# Tuning a minibinder against a neutral zinc metallopeptidase

Our target is a neutral zinc metallopeptidase from Alphaproteobacteria: MTAPDLERFDALARAAYQRLPAAFRALCGNVVIHVAEEPEPEILREMGISDPLELSGLFEGVPFGEAEDAAPSHVHLYRRAILAEAAEEGIGLEELVTHVLVHEIGHHFGLSDEDMHAIEEAAE

We start from this 90-residue minibinder: MSEKEVNEKIDKILSGIKDEEIREKVRAQARQIVALYNILKKFPKVKEVVAEEIDERVDEIAALLEDVSEEIFDELMSALDKYFEELEKQ

Predicted complex (target, then binder):
Amino acid sequence: MTAPDLERFDALARAAYQRLPAAFRALCGNVVIHVAEEPEPEILREMGISDPLELSGLFEGVPFGEAEDAAPSHVHLYRRAILAEAAEEGIGLEELVTHVLVHEIGHHFGLSDEDMHAIEEAAE
Amino acid sequence: MSEKEVNEKIDKILSGIKDEEIREKVRAQARQIVALYNILKKFPKVKEVVAEEIDERVDEIAALLEDVSEEIFDELMSALDKYFEELEKQ
Repeated sequence: MTAPDLERFDALARAAYQRLPAAFRALCGNVVIHVAEEPEPEILREMGISDPLELSGLFEGVPFGEAEDAAPSHVHLYRRAILAEAAEEGIGLEELVTHVLVHEIGHHFGLSDEDMHAIEEAAE
Repeated sequence: MSEKEVNEKIDKILSGIKDEEIREKVRAQARQIVALYNILKKFPKVKEVVAEEIDERVDEIAALLEDVSEEIFDELMSALDKYFEELEKQ
């Protein structure tokens, strides 16, 4: 199988998010999914990252309870980093995209590693 | 009781299931219920969605264990109920 181009990667990411449990998605509220080849240079500078392949995803959201006015949360997935990690680890691309989504969002909401793993398993 | 402790208890209860595929499916469902209890405790605004998903997973466990062991089902539900009761007291 050849690696998906950016358009197919976007569709894959959107499908992966929709397979997450409804309870988990309810934490996020409204979500906009952004895909790109690499993070913008400004993001890399803000995070102190010199190698763009080190950042697979980024979640930008408001604290729980403050998004009552339907302000969207934003999830960024970076195609080059994710493809490189999938190839290096021998992990299926859909599985890794799900992992990145769950962990970026779960860390934001303070979920335990065990809870995030259980959520990943639920996304089959 | 900690999340690690309840997950270890779940593994012990489920060790009585000989069919590995059924055991792993039930374990996954049970682990998801633990995660949902934790979400329910921490984020009460989503309790209706969480409760629905807990019910779905309990129904799936019941279906998986229907021809395997009513005793294992009862022990598993008792362990999960006890975990949630202790969460509510915190």

Let's look at the site. On one side, the target offers a hydrophobic surface built from Pro21, Ala22, Ala23, Ala26, Leu27, Phe64 and Phe109. The binder covers it with its third helix and the preceding loop. On the other side, the binder's second helix lies against a more polar target helix bearing Asp115, Ala118, Glu121 and Ala122.

All structures and binding effects here are computed, not measured, and could be mistaken.

## Trial 1: Val46Leu

We begin with Val46Leu, and the predicted verdict is a large benefit. In the binder's loop, valine rests against the target's Ala26 and Phe64. Leucine keeps both and also reaches the target's Leu27, so its extra carbon probably fills spare hydrophobic space. Elsewhere, binder Lys42 loses a hydrogen bond to the backbone of target Phe109, and binder Glu53 stops packing against target Ala23. This variant becomes the running best.

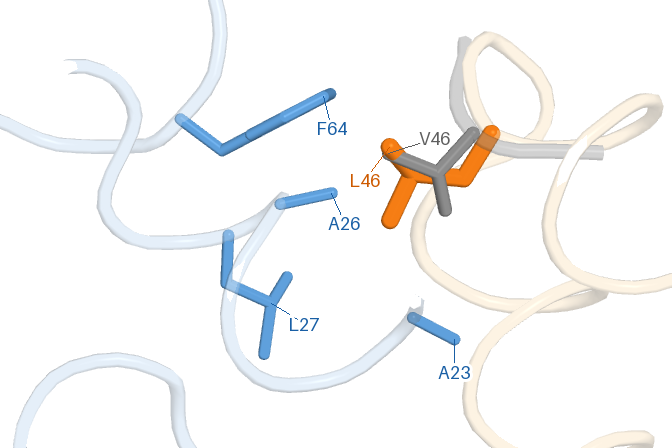
Val46Leu, with the old side chain gray, the new one orange, and the target's Ala23, Ala26, Leu27 and Phe64 blue. Dashes in these pictures mark polar contacts in a single prediction; the text follows the consensus of the predictions, so the two can differ.

## Trial 2: Glu53Met

As for Glu53Met, the binder ends up binding far worse in the prediction. On the third helix, glutamate hydrogen-bonds to the backbone of the target's Ala22 and Ala23. The variant cannot be placed reliably, plausibly because methionine has no side-chain oxygens to accept those bonds.

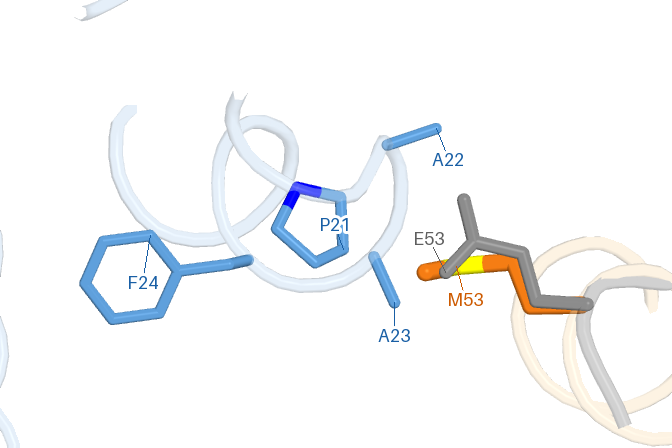
Glu53Met laid onto the earlier pose, beside the target's Pro21, Ala22 and Ala23.

## Trial 3: Ala35Trp

Carrying Ala35Trp, the binder forms a modelled interaction that roughly matches that of the running best. This second-helix alanine touches only Asp115 on the target, while tryptophan adds the target's Pro21, Ala23, Phe24, Ala118 and Ile119. Other binder residues both gain and lose contacts, and it is unclear why so much extra packing earns nothing. We keep alanine.

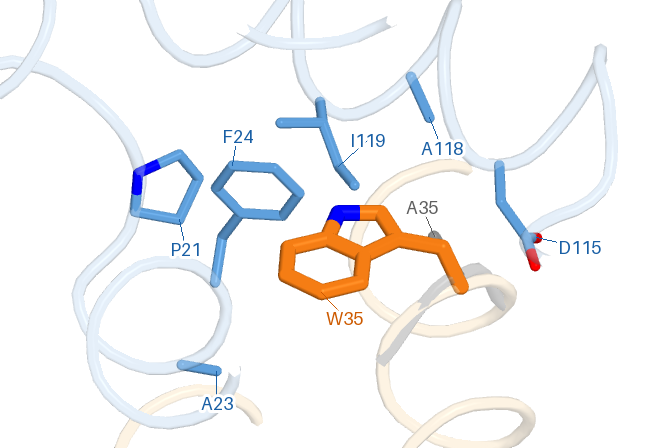
Ala35Trp among the target's Pro21, Ala23, Phe24, Asp115, Ala118 and Ile119.

## Trial 4: Val49Leu

By the model's reckoning, the Val49Leu variant is a much weaker binder than the running best. From the third helix, either side chain meets the target's Ala22 and Ala23, so the contacts don't explain the drop. Perhaps leucine is too long for a gap that valine already fills.

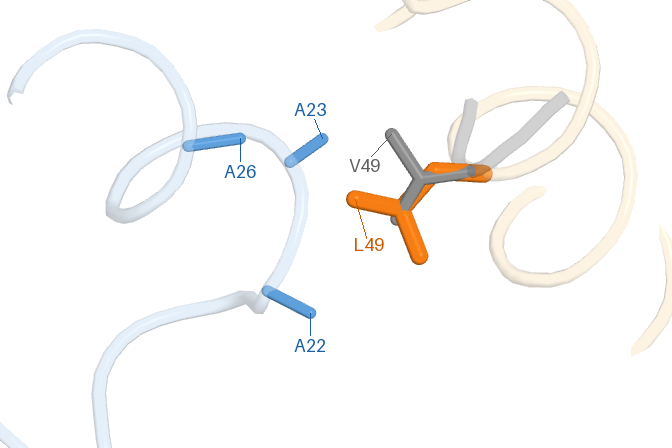
Val49Leu facing the target's Ala22, Ala23 and Ala26.

## Trial 5: Arg27Phe

For Arg27Phe, the computed verdict is strongly detrimental. Arginine, on the binder's second helix, only grazes the target's Glu121, and phenylalanine makes no lasting contact. Trading a positive charge for an aromatic ring may remove a longer-range attraction to this acidic stretch.

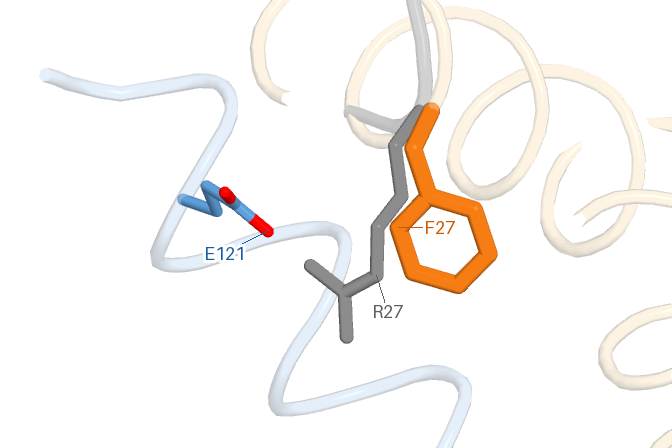
Arg27Phe shown with the target's Glu121.

## Trial 6: Gln32Asp

With Gln32Asp, predicted binding ends up far worse. This second-helix glutamine lies against the target's Ala118 and Ala122, whereas the variant finds no convincing binding position. One likely difficulty is the new negative charge near the target's Glu121.

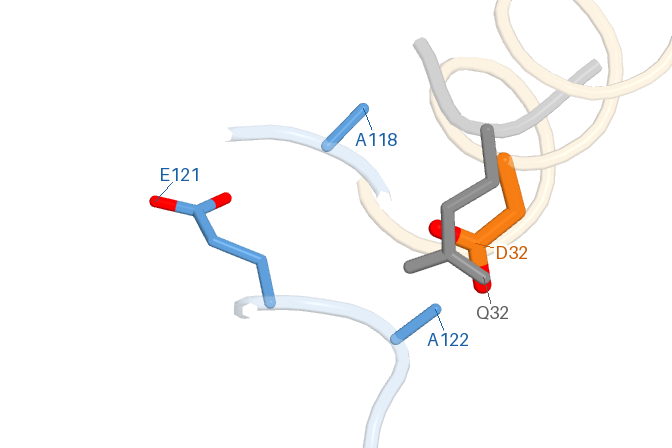
Gln32Asp beside the target's Ala118, Glu121 and Ala122.

## Trial 7: Ala28Ile

Carrying Ala28Ile, the binder is expected to interact much more weakly than the running best. Alanine, on the second helix, scarcely reaches target Glu121. Isoleucine presses against it, and binder Arg27 gains a salt bridge to it. However, binder Glu24 now sits close to that same negative charge, and binder Gln32 loses contact with target Ala118. Those costs may outweigh the gains.

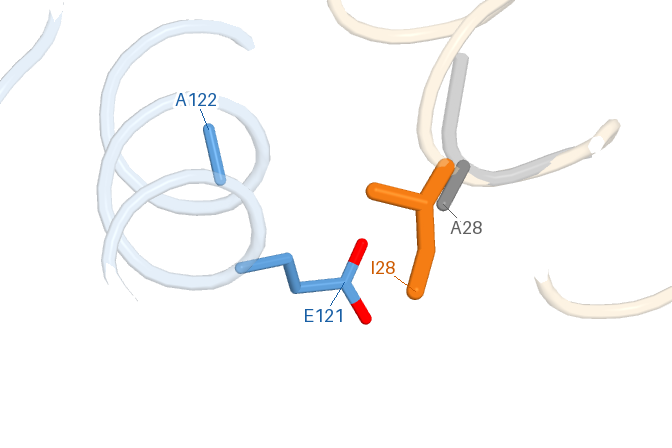
Ala28Ile next to the target's Glu121 and Ala122.

## Trial 8: Val49Phe

The model reckons the Val49Phe variant a far weaker binder than the running best. Valine's fit against the target's Ala22 and Ala23 gives way to an uncertain placement of the binder. Taken with leucine at this position, that suggests little room between the helices.

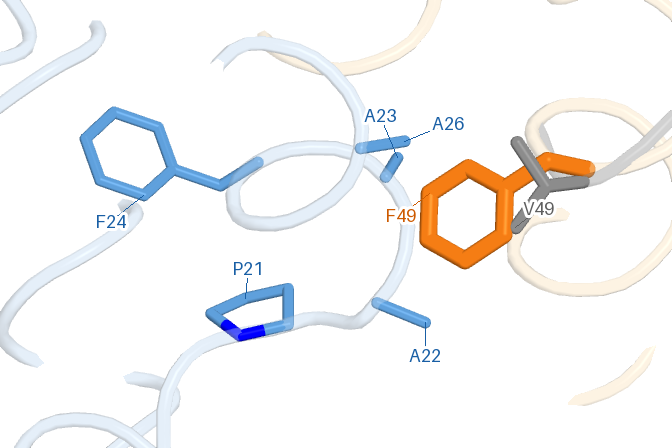
Val49Phe superimposed on the earlier pose, with the target's Ala22, Ala23 and Ala26.

## Trial 9: Phe43Met

We score Phe43Met, and the prediction is a heavy loss. Phenylalanine in the binder's loop nestles among the target's Leu27, Phe64 and Phe109. With methionine, no dependable arrangement emerges. A flexible chain, though hydrophobic, may be a poor replacement for a flat ring among aromatic neighbours.

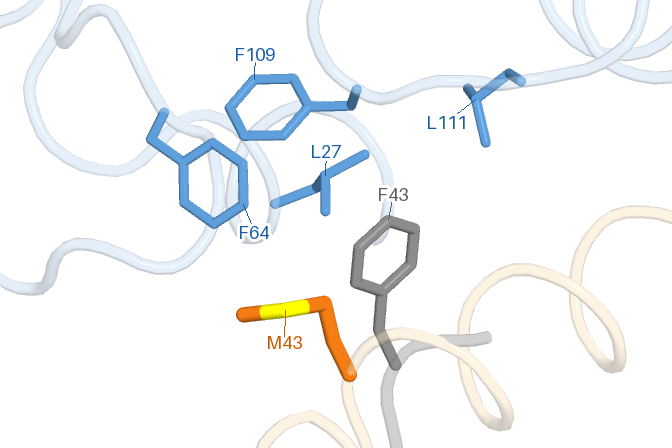
Phe43Met among the target's Leu27, Phe64, Phe109 and Leu111.

## Trial 10: Phe43Ile

As for Phe43Ile, the binder comes out with far poorer computed binding. We again lose any trustworthy picture of the complex. Short, branched isoleucine probably cannot span the target's Leu27, Phe64 and Phe109 as the ring does, so shape seems to matter alongside hydrophobicity.

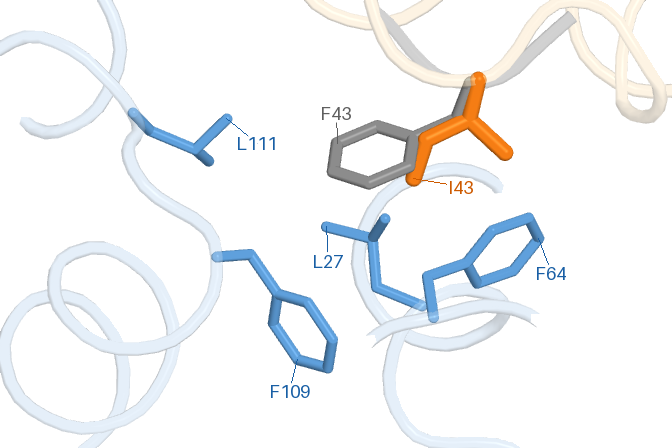
Phe43Ile laid onto the earlier pose, with the target's Leu27, Phe64, Phe109 and Leu111.

## Trial 11: Arg27Lys

With Arg27Lys, the predicted interaction is about as strong as that of the running best. The faint contact with target Glu121 goes, as does binder Glu53's hydrogen bond to target Ala23. Lysine, unlike phenylalanine, preserves the positive charge, which may matter more here than direct contact. Arginine stays.

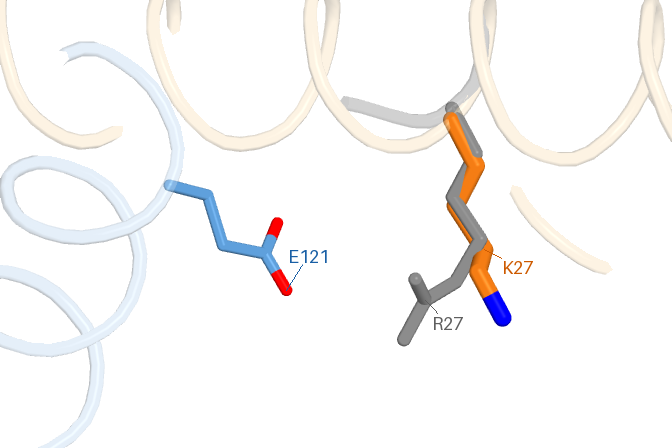
Arg27Lys shown with the target's Glu121.

## Trial 12: Lys42His

By the model's estimate, Lys42His makes a much weaker binder than the running best. At the end of the second helix, lysine brushes the target's Phe109 and Gly110, while histidine holds no consistent contact. That small change hardly explains the loss, though lysine's reach or charge may contribute.

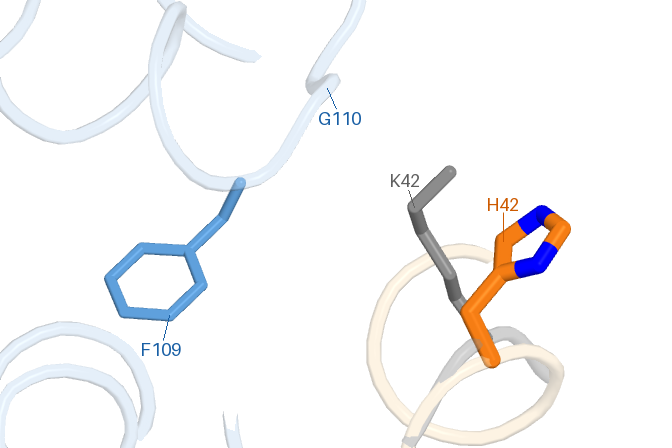
Lys42His near the target's Phe109 and Gly110.

## Trial 13: Glu53Leu

For Glu53Leu, the modelled verdict is highly detrimental. Glutamate's packing and hydrogen bonds around the target's Pro21, Ala22 and Ala23 give way to a complex with no well-defined geometry. Leucine echoes methionine, suggesting that this stretch of target backbone needs a polar partner.

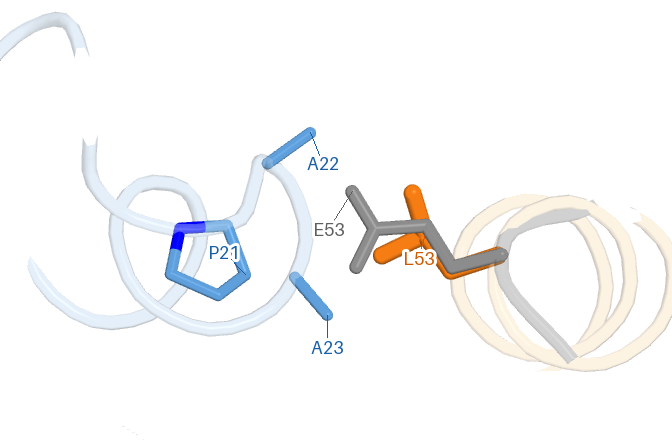
Glu53Leu overlaid on the earlier pose, beside the target's Pro21, Ala22 and Ala23.

## Trial 14: Arg27Ile

Turning to Arg27Ile, we end up with worse predicted binding, though the drop is smaller than with phenylalanine. Isoleucine gives up arginine's glancing contact with target Glu121 and gains nothing steady. Both uncharged substitutions lose ground while lysine holds level, which supports a role for positive charge.

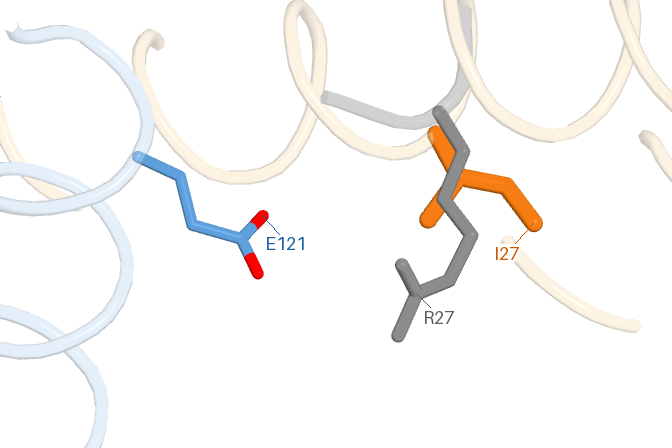
Arg27Ile shown with the target's Glu121.

## Trial 15: Leu46Phe

Carrying Leu46Phe, the binder forms a far weaker computed interaction than the running best. Leucine fits against the target's Ala26, Leu27 and Phe64, but with phenylalanine the binder's position is uncertain. The space seems to suit leucine, with valine too short and a ring too bulky.

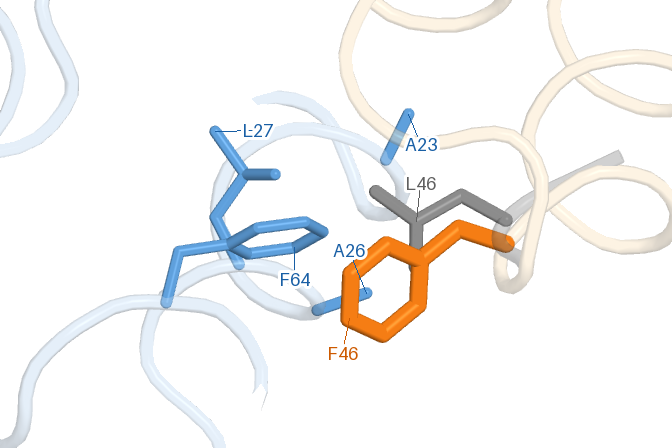
Leu46Phe facing the target's Ala23, Ala26, Leu27 and Phe64.

## Trial 16: Gln32Ala

By the model's reckoning, the Gln32Ala variant is a stronger binder than the running best, and we keep it. Alanine only skims the target's Ala118 and Ala122, where glutamine packs. Meanwhile, binder Ile39 gains contact with target Leu111, and binder Glu53 stops packing against target Ala22. A small, helix-friendly residue may let the second helix settle better, without the charge that aspartate brings.

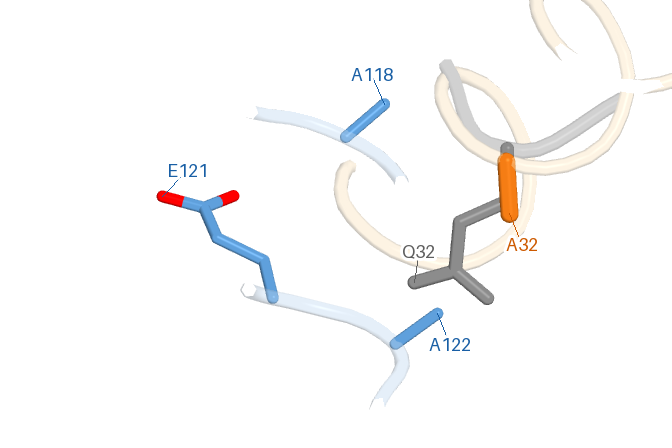
Gln32Ala beside the target's Ala118, Glu121 and Ala122.

## What this target wants

The best design overall carries Val46Leu + Gln32Ala. Its interface is modelled with confidence, and it is predicted to bind far better than the start.

Here is its sequence: MSEKEVNEKIDKILSGIKDEEIREKVRAQARAIVALYNILKKFPKLKEVVAEEIDERVDEIAALLEDVSEEIFDELMSALDKYFEELEKQ

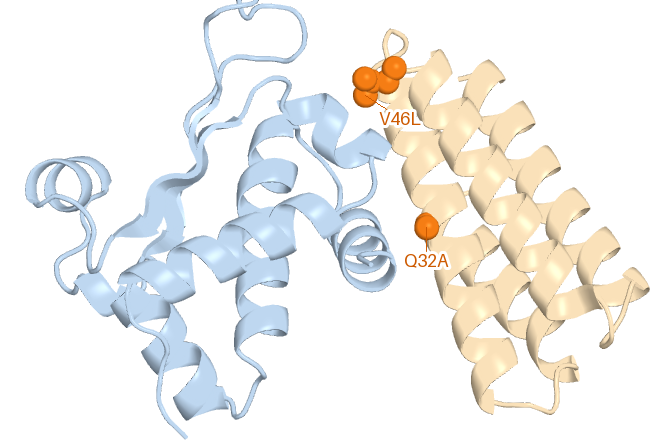
The whole final complex, with the target pale blue, the binder pale orange, and the Val46Leu + Gln32Ala side chains as orange spheres.

So what should we take away? The predictions favor a closely fitted hydrophobic centre on the binder: an aromatic Phe43 against the target's Leu27, Phe64 and Phe109, a medium-sized Leu46 beside it, and a compact Val49 over the target's Ala22 and Ala23. They also favor a hydrogen-bond acceptor, binder Glu53, for the backbone of those alanines.

Along the binder's second helix, they favor a positive charge at 27, alanine at 28, a small neutral residue at 32 and lysine at 42. Binder Glu3, Asn7 and Asn38 hydrogen-bond to the target's Ser112, Glu114 and Asp115 respectively, although no trial tests them.

Extra bulk at binder position 35 brings no predicted gain. The changes to avoid, by these predictions, are enlarging 28 or 49, placing a ring at 46, removing the ring at 43, putting an acid at 32, and making 27 or 53 hydrophobic.